The target is protein N-terminal asparagine amidohydrolase from jawed vertebrates (Gnathostomata), possibly a single domain of it.

Target sequence: MPLLIDSRRVDVSLPVGRILQTSPQLEERARNLTSQPTQVVGASGFLYVQQRELAATTPGDSLISILGSEDATTCHILVLRHTGSGATCLAHCDGSDSESEIAAIMQAVKSLTKTTEGRLELHMVGGFNDQRQLSLKLSRQLLKAFHKQVEDVHLVTFCVTDINNKKENGIHLPIIYGIAVNVKTGEISKAKFPDRQPDEDLRSAYILTGGSMVNIYDAEKEQLNIGPYSWLPFPNIDFWLIQDDKQILDSFSTSPQAEPPDFAQHMKSSLKYLKDNPHPEVSVFPKGKPRSYKKKADGQWERIKN

Starting minibinder: SMSIEDMKKELKPRYKEAKKGLEELLAKVKKKGASSKKKIEEIKDEIEFLEDHGSNIIDLIRGEVKLKELLQ

All structures and binding effects here are computed predictions, and none is an experimental finding.

## Position 48

Q: The binder's Glu48 lies against the target's Lys137 and forms a salt bridge with it. Changing Glu48 to Met would impair recognition. True?

A: True, predicted recognition is impaired. The variant cannot be placed reliably on the target, so its contacts are unknown. Methionine has no charge to offer the lysine, which probably accounts for the loss.

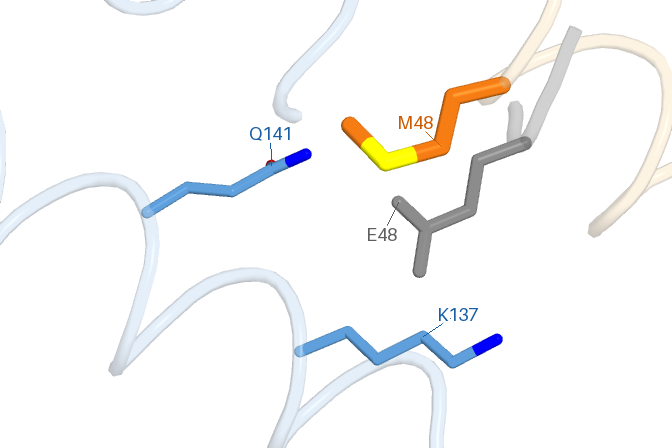
Glu48 to Met beside target Lys137 and Gln141, with the old side chain gray, the new one orange and target residues blue. Each close-up shows one of several predicted models, with close polar atoms joined by dashes; a bond that most other predictions lack is treated as absent in the text.

## Position 32

Q: Lys32, in the binder's first helix, makes no lasting contact with the target. Is binding better with Lys32 to Ala?

A: No, it is predicted to be about the same. Alanine also stays clear of the target, which likely explains the indifference. The starting sequence remains the working design.

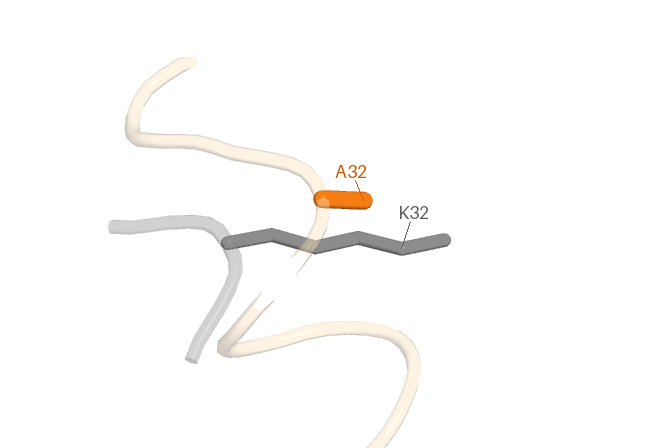
Lys32 to Ala, with no target residue near enough to draw.

## Position 58

Q: Ile58, in the binder's third helix, rests on target Leu208 and Phe252. Does Ile58 to Val favour binding or disfavour it?

A: The prediction favours it, and Val58 enters the working design. Valine touches the same residues, so the contacts do not explain the gain. The shorter side chain may simply fit this hydrophobic patch more comfortably.

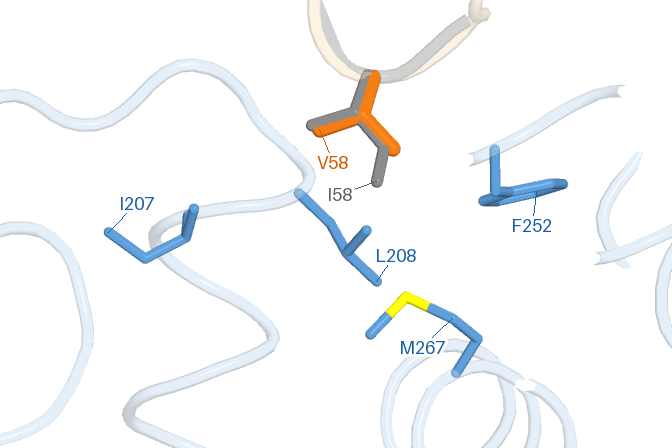
Ile58 to Val among target Ile207, Leu208, Phe252 and Met267.

## Positions 59, 61 and 62

Q: The binder's Asp59 pairs with target Arg52, and its Ile61 sits on target Thr209 and Phe234. Its Arg62 meets target Ser96, Gly210 and the like-charged Arg52. Will a variant with Asp59 to Tyr, Ile61 to Thr and Arg62 to Phe bind worse?

A: Yes, worse in the model, so it is dropped. Tyr59 gives up the salt bridge and only grazes the target. Thr61 moves to target Pro235, while Phe62 lies along target Leu208, Thr209 and Gly210. These substitutions arrive together, so none can be blamed individually.

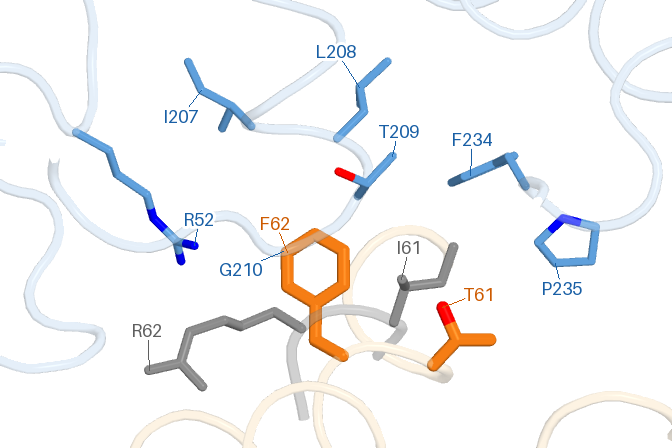
Arg62 to Phe and Ile61 to Thr near target Arg52, Leu208, Thr209, Gly210, Phe234 and Pro235.

## Position 46

Q: Glu46, in the binder's second helix, only brushes target Ser96. Changing Glu46 to Lys would impair recognition. True?

A: True, predicted recognition is severely impaired, and no dependable bound structure emerges. So faint a contact does not explain this, though reversing the charge might disturb the binder's own helices or its wider electrostatic fit. Glu46 stays.

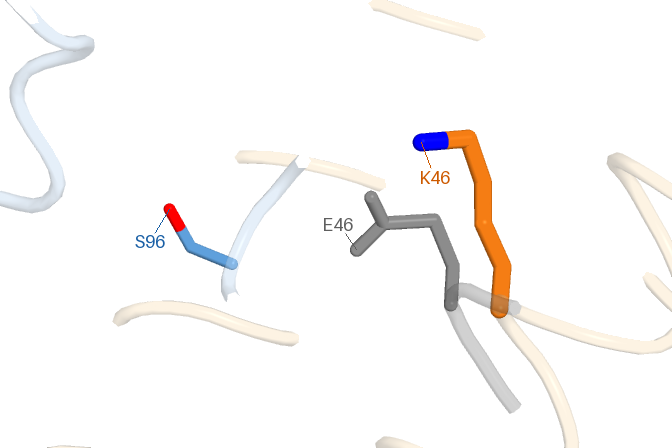
Glu46 to Lys near target Ser96.

## Position 7

Q: Met7, in the binder's first helix, nestles against target Asn236, Phe239 and Trp240. Is binding better with Met7 to Ser?

A: No, it is predicted to be worse, and Met7 stays. Serine reaches only Phe239, and a new hydrogen bond from binder Glu10 to target Asn236 evidently does not compensate. This aromatic patch seems to need a long, nonpolar partner.

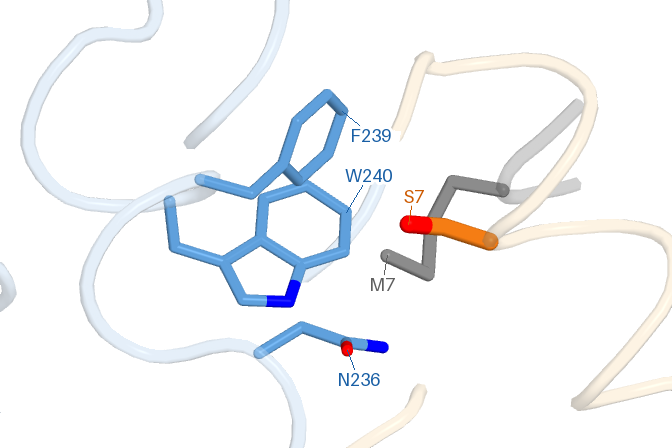
Met7 to Ser beside target Asn236, Phe239 and Trp240.

## Position 59

Q: The binder's Asp59 still forms its salt bridge with target Arg52. Does Asp59 to Tyr, on its own, favour binding or disfavour it?

A: It favours binding in the model, and Tyr59 joins the working design. The tyrosine hydrogen-bonds to target Gln51 and lies against Asp94, while binder Arg62 gains a salt bridge to target Asp97. A ring with a polar tip may suit this polar surface when well seated; in the earlier combination it hardly made contact.

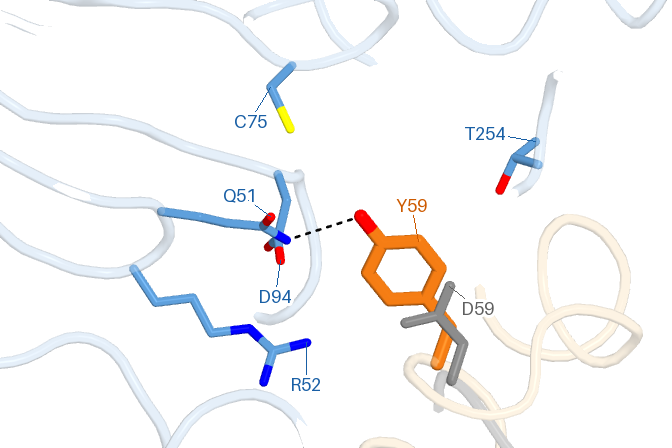
Asp59 to Tyr among target Gln51, Arg52, Cys75, Asp94 and Thr254.

## Positions 7, 55 and 62

Q: The binder's Met7 covers the target's aromatic patch, its loop residue Ser55 skims target Arg132 and Ser251, and its Arg62 pairs with target Asp97. Will a variant with Met7 to Gln, Ser55 to Arg and Arg62 to Lys bind worse?

A: Yes, it is expected to bind worse and is set aside. Gln7 loses steady contact, Arg55 brings positive charge near target Arg132, and Lys62 lacks the salt bridge. Binder Asn56 also loses its hydrogen bond to target Thr254. Any of these could contribute.

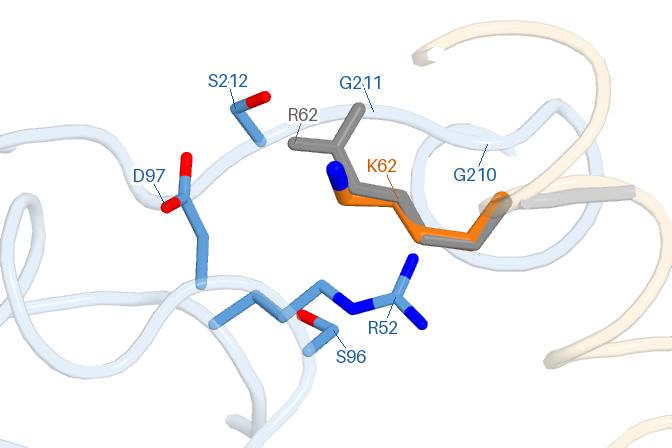
Arg62 to Lys near target Arg52, Ser96, Asp97, Gly210 and Gly211.

## Phenylalanine at position 53

Q: His53, in the binder's second helix, leans on target Leu134. Changing His53 to Phe would impair recognition. True?

A: True, predicted recognition falls sharply, so His53 stays. Phenylalanine touches target Arg132 and Thr254 as well as Leu134, but binder Glu48 loses its salt bridge to Lys137 and binder Asn56 leaves target Ser253. The larger ring may push its neighbours out of place.

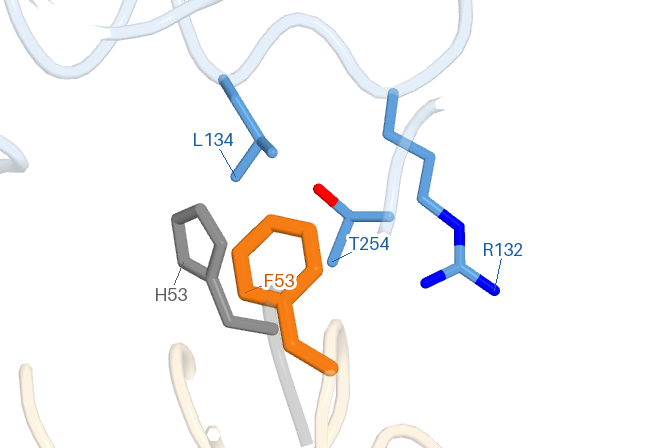
His53 to Phe beside target Arg132, Leu134 and Thr254.

## Tyrosine at position 53

Q: Starting again from the binder's His53 against target Leu134, is binding better with His53 to Tyr?

A: No, it is predicted to be far worse, and the variant is discarded. Tyrosine contacts target Leu134 and Thr254, while binder Asn56 loses both Ser253 and its hydrogen bond to Thr254. Adding a hydroxyl brings no rescue, which suggests that the site prefers histidine's smaller ring or needs its nitrogens.

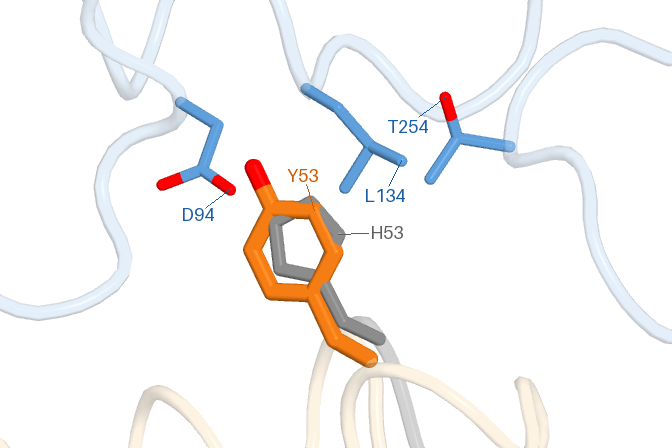
His53 to Tyr beside target Asp94, Leu134 and Thr254.

## Positions 41, 49 and 55

Q: The binder's Glu41 pairs with target Lys148 but sits near Glu99. Its Phe49 covers target Gly95 and Ser96, and its Ser55 skims Arg132 and Ser251. Do Glu41 to Lys, Phe49 to Thr and Ser55 to Gly together favour binding or disfavour it?

A: The prediction disfavours them, and none is kept. Lys41 meets Glu99 but loses the Lys148 bridge, while Thr49 and Gly55 scarcely reach the target. Binder His53 and Tyr59 lose their contacts too. Removing the ring at position 49 may loosen this region, but its effect is not isolated.

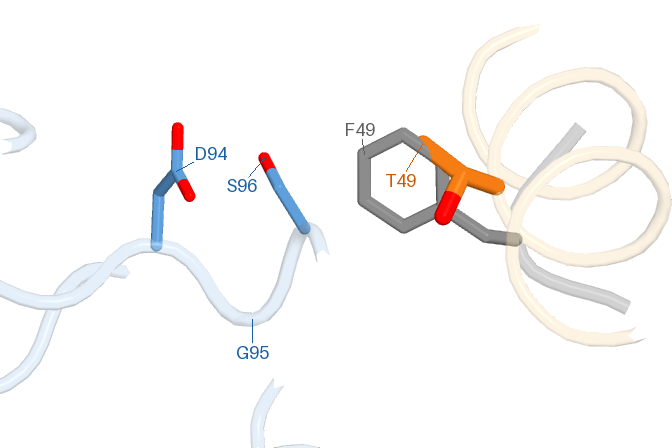
Phe49 to Thr near target Asp94, Gly95 and Ser96.

## Positions 4, 57 and 62

Q: The binder's Ile4 touches target Phe239, Trp240 and Gln247. Its Ile57 sits on Trp240, Ser251 and Phe252, and its Arg62 pairs with Asp97 close to Arg52. Will a variant with Ile4 to Met, Ile57 to Val and Arg62 to Phe bind worse?

A: Yes, much worse in the model, so the working design stands. Met4 adds target Gln243, Val57 keeps the same partners, and Phe62 trades the salt bridge for packing on target Arg52, Ile207 and Gly210. Binder Asn56 again loses Ser253 and Thr254, so a displaced loop may be part of the cost.

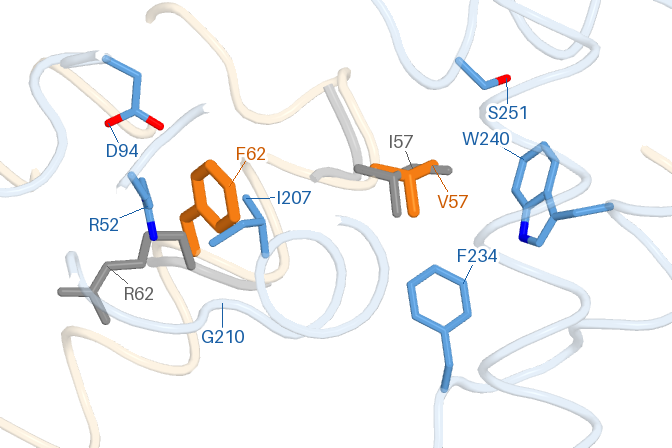
Arg62 to Phe and Ile57 to Val near target Arg52, Ile207, Gly210, Trp240 and Ser251.

## Positions 4, 61 and 62

Q: The binder's Ile4 and Arg62 sit as before, with its Ile61 on target Thr209 and Phe234. Combining Ile4 to Met, Ile61 to Thr and Arg62 to Phe would impair recognition. True?

A: Not true; predicted recognition improves, and all three enter the working design. Met4 keeps isoleucine's partners, Thr61 holds Thr209, and Phe62 lies on target Arg52, Ser96 and Gly210. Binder Ile57 takes up Phe234, Glu10 hydrogen-bonds to target Asn236, and Lys68 reaches target Leu232.

Phe62 removes a like-charge pairing, but it also did so in variants that fared worse, so the combination seems to matter. The contrast with the previous variant could reflect keeping Ile57, adding Thr61, or both.

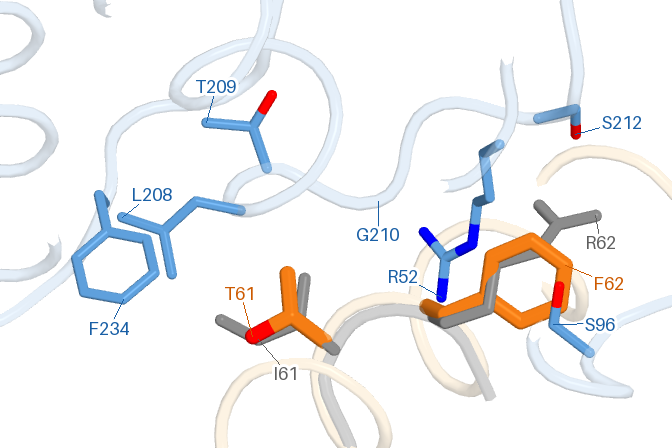
Arg62 to Phe and Ile61 to Thr near target Arg52, Ser96, Thr209, Gly210 and Phe234.

## Position 49

Q: The binder's Phe49 lies over target Gly95 and Ser96. Is binding better with Phe49 to Tyr?

A: No, it is predicted to be far worse, and Phe49 stays. Tyrosine makes only glancing contact with target Arg52, Gly95 and Ser96. The added hydroxyl may keep the ring from settling against this loop.

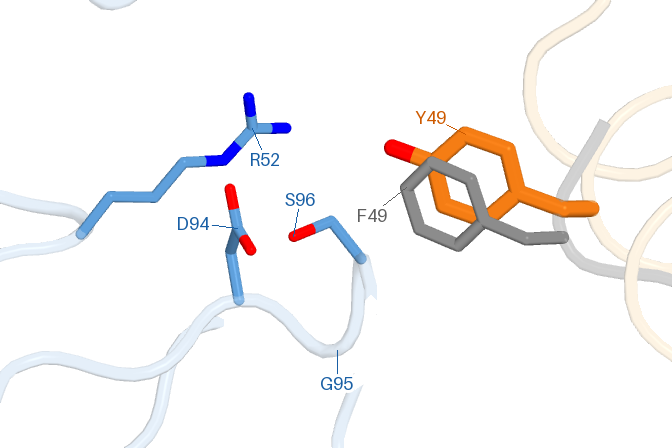
Phe49 to Tyr near target Arg52, Asp94, Gly95 and Ser96.

## What the target wants

The best design overall carries Ile4 to Met, Ile58 to Val, Asp59 to Tyr, Ile61 to Thr and Arg62 to Phe. It is predicted to bind far better than the start, with a confidently modelled interface.

Final sequence: SMSMEDMKKELKPRYKEAKKGLEELLAKVKKKGASSKKKIEEIKDEIEFLEDHGSNIVYLTFGEVKLKELLQ

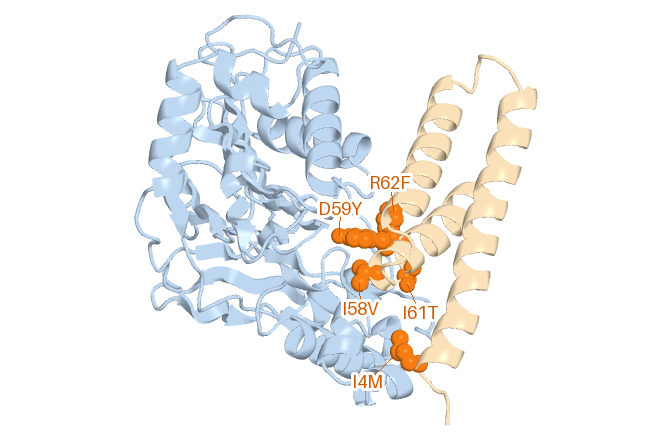
The final complex, with the target pale blue, the binder pale orange and side chains that differ from the start as orange spheres.

The predictions favour nonpolar cover for the target's Phe239, Trp240, Phe252 and Leu208, supplied by binder Met4, Met7, Ile57 and the compact Val58. The binder's loop is held by hydrogen bonds from Asn56 to target Phe252 and Thr254, and from the Ile57 backbone to Ser251.

On the more polar side, they favour acidic binder residues at 48 and 52 facing target Lys137, histidine at 53 against Leu134, phenylalanine at 49 over Gly95 and Ser96, and tyrosine at 59 reaching Gln51. Binder Thr61 and Phe62 are supported only in combination with Met4.

They argue against serine at binder position 7, lysine at 46, methionine at 48, tyrosine at 49, larger rings at 53, and changes that dislodge Asn56.